# Editing a nanobody against dihydroorotate dehydrogenase

This site on dihydroorotate dehydrogenase from Planctomycetota mixes acidic side chains with valines and aromatic rings, spread across helices, strands and loops. A binder has to cover the greasy patches while compensating any polar groups it takes away from water.

Target sequence: MKSERVGMSQPLYKLLSKREWQQVLETQVLEGFGVDLVDGFIHLSTADQVKETARLYFSGREDLMLVSVDSSCLEDTLRWEESRAGALFPHVYGMIPMSAMLGAEKLPLGVGGEHEFAF

Starting nanobody: QGQLVESGGGLVQPGGSLRLSCADAGSFTDDTRYAWYRQAPGKERELVARIIIGDRLIYADFVKGRFTISRDNAKSTLYLQMNSLKPEDTAMYYCARTDIYNGGVEEYWGQGTRVTVSA

Modelled complex:
């Protein structure tokens, strides 16, 4: 009955390389890359956080994908924990199935050297 | 230049304790993770303990309750307090530093310090 809720305004985001995204497409699941494997959870960002994440950790990259994730699909594994500068960041203790993903779009590097977000 | 120097290993009887130290000549940042790994003869290197973002701690299942990872930021030193040591804890113990940069990770290792647990 209530197996689906359409969230219009609260997706969470993951920055991946094109190569990493291609691997997700093959396996149909995001299990984590890079620092996710070190920390033991998948790092996500809110819309308000992802621009700074791109600037701090992905500067100059021209191969990025912005992956949108439906947080309502992650209720059992999603935790909000203090991280950078004491702010709460969404962390997923587990994998993210393709069914939780709302979309993936190329994230271009703008002429000013910052990635261009639609929002 | 991220030089890691472990110390504090030695020969100890079962049930004994050791405190391992790891001095890091480099700078600590929010982008840095520290861990202890071990490698017994003929086996693969395995995680013992890790400090991750937000100073949260991860321990391998085999450690449960016996070892404590900590750090002293003022001394740029990572510690592993090892209690209730067992013969199967005999291994080379390595300090590791993981830096997060430009969408990737880079891992550095010390030379290791030997721990031998035997009657």
């Amino acid at each position: 009955m209530k197996s689906e809720r359409v969230g219009m305004s609260q997706p969470l985001y993951k920055l991946l390389s094109k190569r990493e995204w291609q691997q997700v497409l093959e396996t149909q699941v995001l299990e984590g890359f890079g620092v996710d494997l070190v920390d033991g959870f998948i790092h996500l960002s809110t819309a308000d956080q992802v621009k700074e994440t791109a600037r701090l950790y992905f500067s100059g990259r021209e191969d990025l994908m912005l992956v949108s994730v439906d947080s309502s699909c992650l209720e059992d594994t999603l935790r909000w924990e203090e991280s950078r500068a004491g702010a709460l960041f969404p962390h997923v203790y587990g994998m993210i199935p393709m069914s939780a993903m709302l979309g993936a779009e190329k994230l271009p590097l703008g002429v000013g050297g910052e990635h261009e977000f639609a929002f | 230049q991220g030089q890691l120097v472990e110390s504090g290993g030695g020969l100890v009887q079962p049930g004994g304790s050791l405190r391992l130290s790891c001095a890091d000549a480099g700078s600590f940042t929010d982008d840095t993770r520290y861990a202890w790994y071990r490698q017994a003869p003929g086996k693969e290197r395995e995680l013992v303990a890790r400090i991750i973002i937000g100073d949260r701690l991860i321990y391998a299942d085999f450690v449960k309750g016996r070892f404590t990872i900590s750090r002293d930021n003022a001394k740029s030193t990572l510690y592993l307090q090892m209690n209730s040591l067992k013969p199967e804890d005999t291994a080379m113990y390595y300090c590791a530093r993981t830096d997060i940069y430009n969408g990737g990770v880079e891992e550095y290792w010390g030379q290791g310090t030997r721990v031998t647990v035997s009657a």

All structures and outcomes here were computed, not measured in an assay. Residues are numbered sequentially along each chain, not by an antibody scheme.

In the starting model, the nanobody's CDR1 loop met the target's Val38, Asp39 and Tyr57. CDR2 stretched from that Val38 to the strand carrying Glu81, while CDR3 lay against the target's Val35, Tyr57 and Arg61. Each variant was made from, and compared with, the best design so far.

## R50F+G103L

R50F+G103L was a large predicted loss for binding. The binder's Arg50 had rested on the target's Val38 and hydrogen-bonded to its backbone, while Gly103 had bonded backbone to backbone with the target's Tyr57. The variant could not be placed reliably. A phenylalanine side chain cannot supply arginine's hydrogen bond, but either edit could have been responsible.

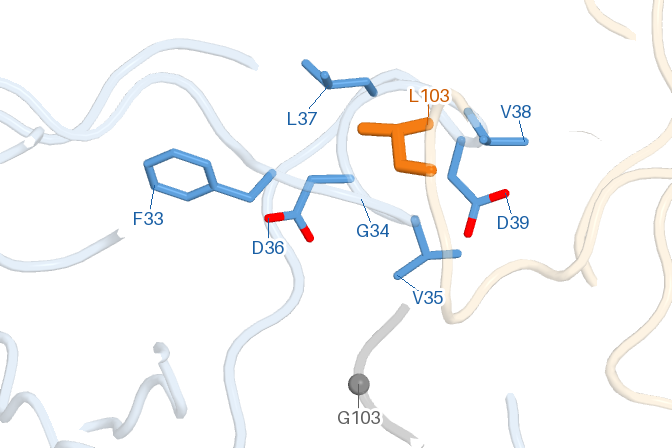
G103L, with the variant overlaid on the earlier pose near target residues Phe33 to Asp39, showing the old side chain in gray, the new in orange and the target in blue. Only one of the repeated predictions is pictured each time, with dashes for its possible hydrogen bonds; the text follows the consensus of the predictions, so the two can differ.

## G103W

G103W was predicted to be unfavorable for binding. Glycine's backbone bond to the target's Tyr57 disappeared, tryptophan found no lasting partner, and the binder's Val105 left the target's Gly34. Glycine allows backbone shapes that other residues resist, and this loop may have needed one.

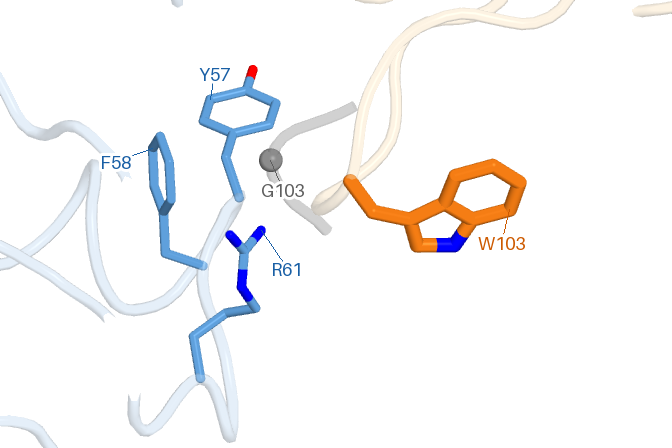
G103W beside the target's Tyr57, Phe58 and Arg61.

## R56H

The sequence containing R56H was predicted to bind far more loosely. The binder's Arg56 had lain against the target's Glu81, forming a salt bridge with it and a hydrogen bond to the backbone of neighboring Glu82. No dependable pose emerged with histidine, which is shorter and mostly uncharged, so probably a poor substitute.

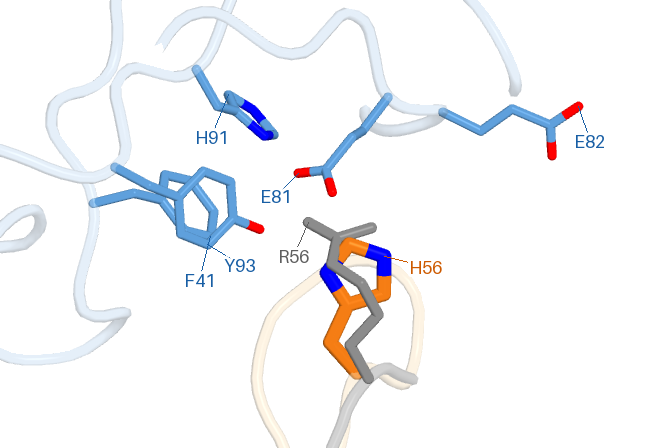
R56H with the target's Phe41, Glu81, Glu82, His91 and Tyr93.

## I52H+I58R

I52H+I58R was a heavy loss for modelled binding. The binder's Ile52 had covered the target's Asp39 and Phe41, whereas Ile58 only grazed the target's Val38 and Asp39. The variant's placement was uncertain, and the two edits' effects could not be separated. The start remained the best design so far.

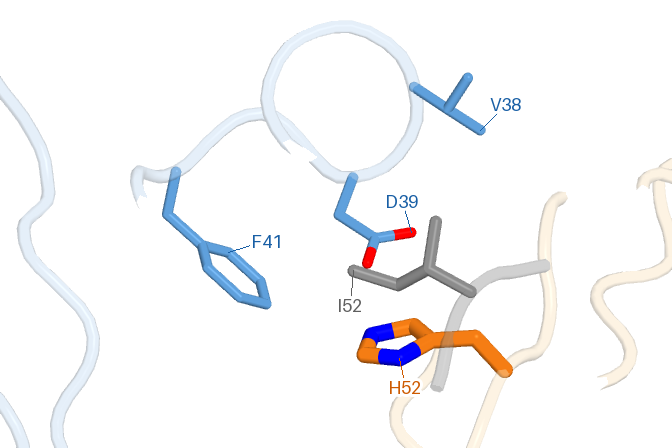
I52H near the target's Val38, Asp39 and Phe41.

## I53V+G54A

I53V+G54A was favorable for predicted binding. Valine kept isoleucine's contact with the target's Ser83 and also reached Asp39. Alanine brushed the target's Glu82, as glycine had, and now Ser83 too, while the binder's Ile52 lost the target's Phe41. Redistributing bulk may have seated CDR2 better, though neither edit was tested alone. Both were carried forward.

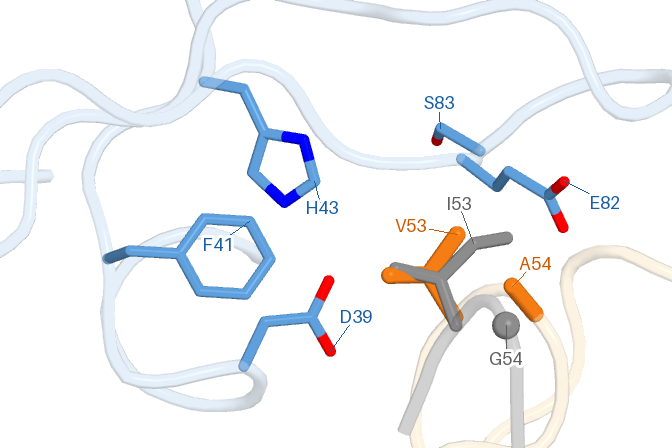
I53V+G54A with the target's Asp39, Phe41, Glu82 and Ser83.

## I100P

With I100P, the sequence was predicted to bind more tightly. Isoleucine had touched the target's Val35 and Tyr57. Proline kept only Tyr57, and the binder's Arg33 picked up Val35. Because proline's ring restricts the backbone, it may have helped hold CDR3 in a suitable shape. The edit was kept.

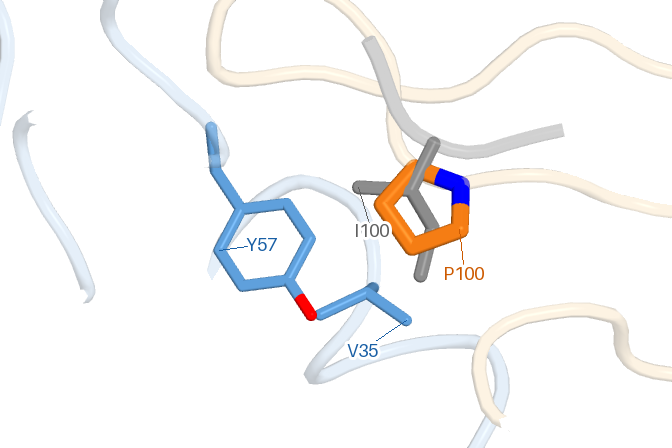
I100P with the target's Val35 and Tyr57.

## D31W+R33K

D31W+R33K was a large computed loss for binding. The binder's Asp31 had leaned on and hydrogen-bonded to the target's Tyr57. Its Arg33 had lain across the target's Val35 and Val38 and formed a salt bridge with Asp39. The variant had no trustworthy pose, so keeping a positive charge at position 33 was not enough, at least with tryptophan nearby.

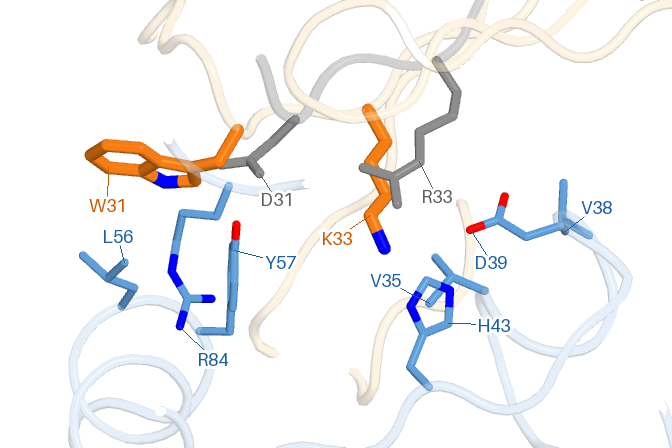
D31W+R33K among target residues including Val35, Val38, Asp39 and Tyr57.

## R33Y+I58N

R33Y+I58N was strongly unfavorable for predicted binding. No convincing complex emerged. Tyrosine could not reproduce the salt bridge from the binder's Arg33 to the target's Asp39, a residue that the binder's Ile58 had only skimmed. The lost charge is a plausible cause, although I58N may have contributed.

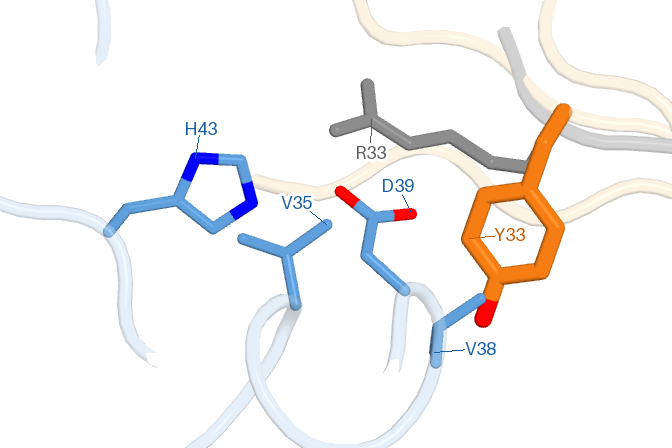
R33Y, with the variant overlaid on the earlier pose, near the target's Val35, Val38, Asp39 and His43.

## I52K

The sequence containing I52K was expected to bind much more loosely. Lysine might seem a natural partner for the target's Asp39, yet it hardly met the residue that isoleucine had pressed against. The binder's Arg33, Val53 and Ala54 lost the target's Val38, Ser83 and Glu82, respectively, although its Pro100 gained the target's Val35. Compact packing apparently mattered more here than an opposite charge.

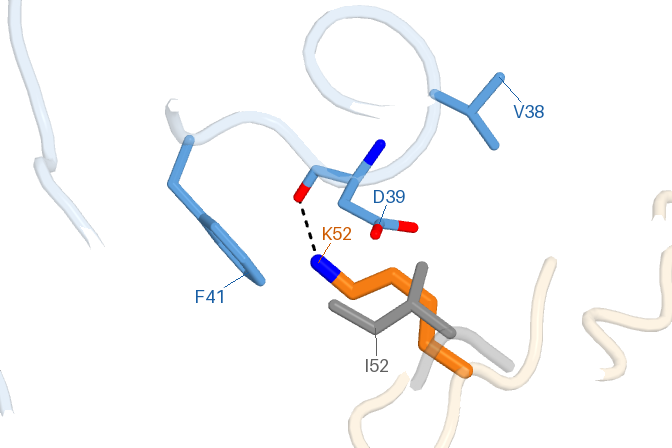
I52K beside the target's Val38, Asp39 and Phe41.

## V105I

V105I was roughly binding-neutral in the prediction. Isoleucine preserved valine's contacts with the target's Gly34 and Val35 and extended to Val38. The extra nonpolar contact brought no clear benefit, so valine stayed.

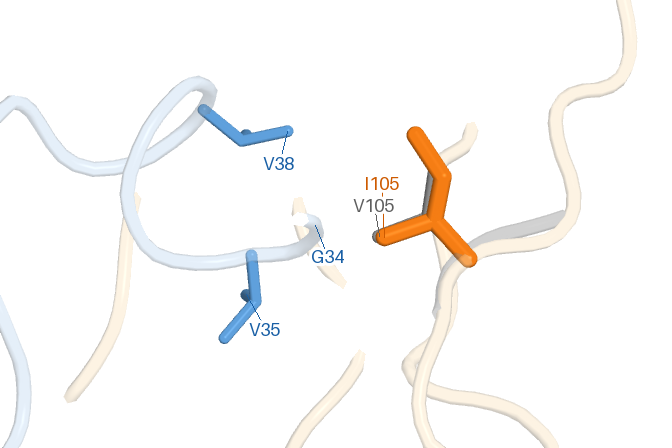
V105I with the target's Gly34, Val35 and Val38.

## N102Y

N102Y was highly unfavorable for modelled binding. Asparagine had nestled against the target's Arg61, with its backbone bonding to both Arg61 and Tyr57. Tyrosine retained only the bond to Arg61. Farther away, the binder's Arg56 traded its hydrogen bond to the target's Glu82 backbone for one to Tyr93, suggesting that the bulky ring shifted the wider interface.

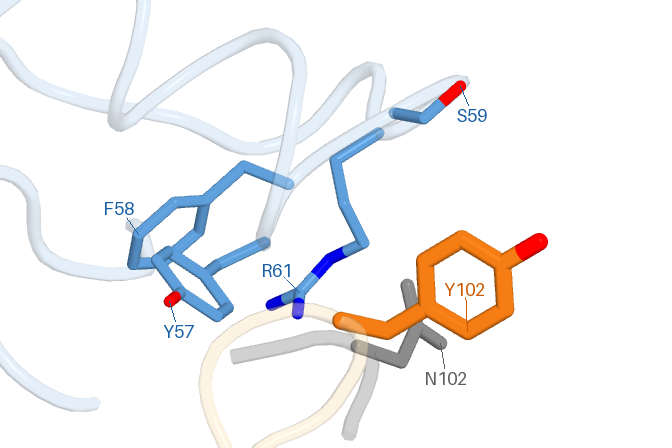
N102Y near the target's Tyr57, Phe58, Ser59 and Arg61.

## N102Y+G103A

The sequence containing N102Y+G103A was computed to bind far more loosely. The edited positions lost their backbone bonds to the target's Tyr57 and Arg61. Instead, the binder's Tyr102 and Tyr101 settled on the target's Phe58 and Tyr57, and Ala103 had no stable partner. The binder's Arg56 again switched from the target's Glu82 to Tyr93, and stopped packing against Glu81. New aromatic contacts apparently could not replace the old arrangement.

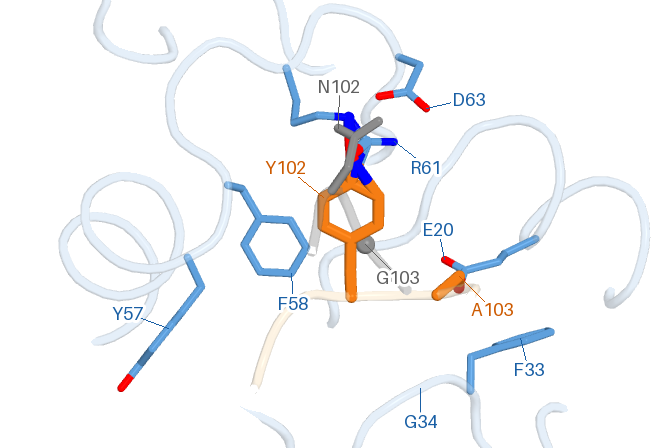
N102Y+G103A, with the old binder overlaid on the new pose, near target residues including Tyr57, Phe58 and Arg61.

## R56N

R56N was a major loss for predicted binding. Short, neutral asparagine only brushed the target's Glu81 and Tyr93, giving up arginine's salt bridge and hydrogen bond. The binder's Val53 also left the target's Ser83, and its Asn102 lost the bond to the target's Tyr57 and the packing against Arg61. New contacts from the binder's Thr98 and Pro100 to the target's valines did not compensate. As with histidine, reach and charge seemed to be missing.

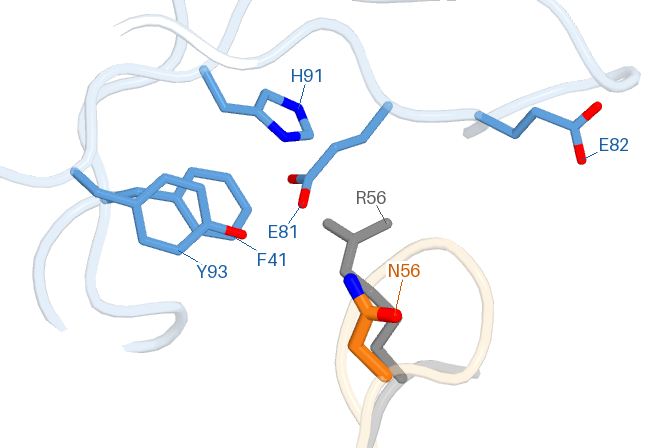
R56N with the target's Phe41, Glu81, Glu82, His91 and Tyr93.

## Y34L

Y34L was predicted to be favorable for binding. Neither tyrosine nor leucine at this binder position made sustained contact with the target. Elsewhere, the binder's Arg56 gained packing against the target's Phe41 and a hydrogen bond to His91, while its Asn102 lost the backbone bond to the target's Tyr57. The effect was presumably indirect, and the contacts do not show how it arose. Y34L joined the best design so far.

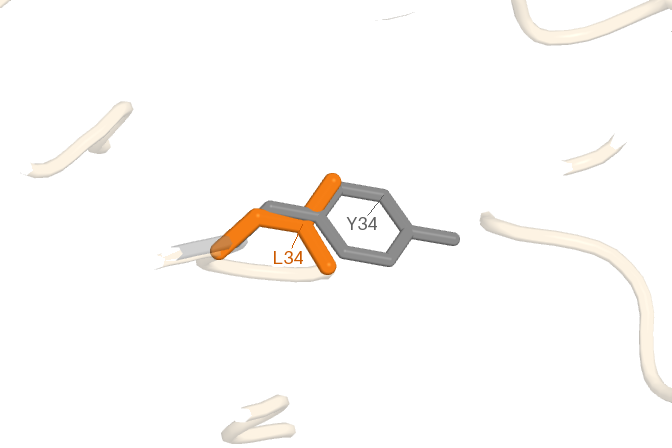
Y34L, with no target residue close enough to be drawn.

## G103A

With G103A, the sequence was predicted to bind more loosely. Alanine kept the backbone bond to the target's Tyr57 and even added contact with Phe58, but the binder's Arg56 lost its bond to the target's Glu82 backbone. As with tryptophan, adding a side chain may have disturbed how the loop seated the nanobody.

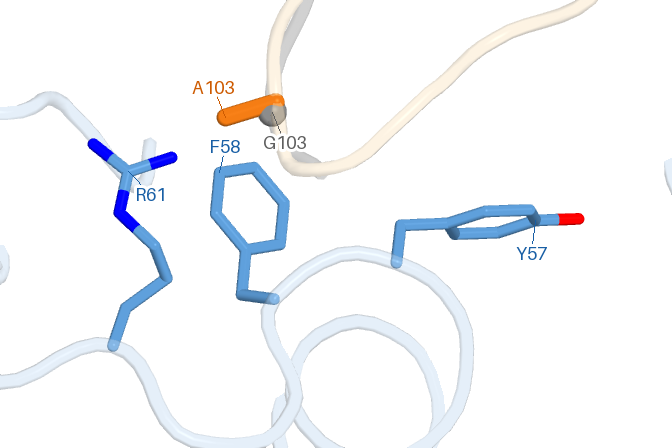
G103A beside the target's Tyr57, Phe58 and Arg61.

## R56L+P100A

R56L+P100A was a steep predicted loss for binding. The binder's Arg56 had engaged the target's Phe41, Glu81, Glu82 and His91, and its Pro100 had rested on the target's Tyr57. The variant could not be positioned with confidence. Leucine's lack of charge fits the other results at position 56, though removing proline may also have hurt.

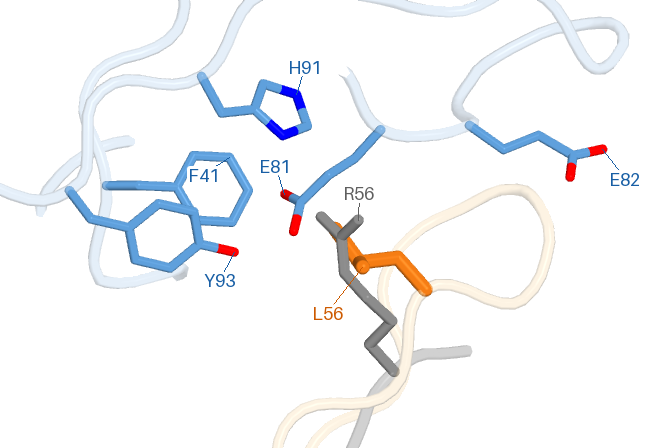
R56L with the target's Phe41, Glu81, Glu82, His91 and Tyr93.

## Y34L+I53V+G54A+I100P

The best design overall carried Y34L+I53V+G54A+I100P. Its predicted binding was far better than the start's, and its interface was modelled with confidence.

Final sequence: QGQLVESGGGLVQPGGSLRLSCADAGSFTDDTRLAWYRQAPGKERELVARIIVADRLIYADFVKGRFTISRDNAKSTLYLQMNSLKPEDTAMYYCARTDPYNGGVEEYWGQGTRVTVSA

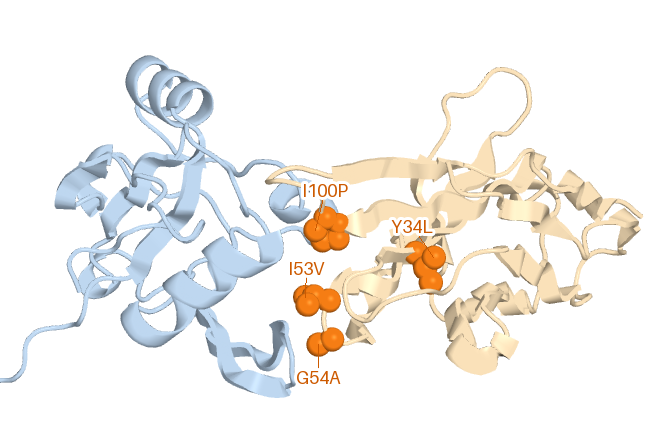
The whole final complex, with the target in pale blue, the binder in pale orange and the side chains changed by Y34L+I53V+G54A+I100P as orange spheres.

## What this target wants from a binder

The predictions favored long, positive side chains facing the target's acids. The clearest case was the binder's Arg56 against the target's Glu81, where every variant with a shorter residue fared far worse. The binder's Arg33 paired with the target's Asp39, while its Arg50 and Asp31 hydrogen-bonded to the target's Val38 backbone and Tyr57, respectively. Those three were only edited in pairs, so their individual importance is less certain.

Around these polar contacts, the models preferred compact nonpolar binder residues: Ile52 over the target's Asp39 and Phe41, Val53 with Ala54 along the target's strand, and Pro100 on the target's Tyr57. Valine and isoleucine served about equally at binder position 105, and leucine was preferred to tyrosine at 34, outside the contact surface.

In CDR3, the predictions favored Asn102 and Gly103, which met the target through their backbones. They argued against tyrosine at 102, even a small side chain at 103, and putting lysine at 52 simply because an acid lies nearby.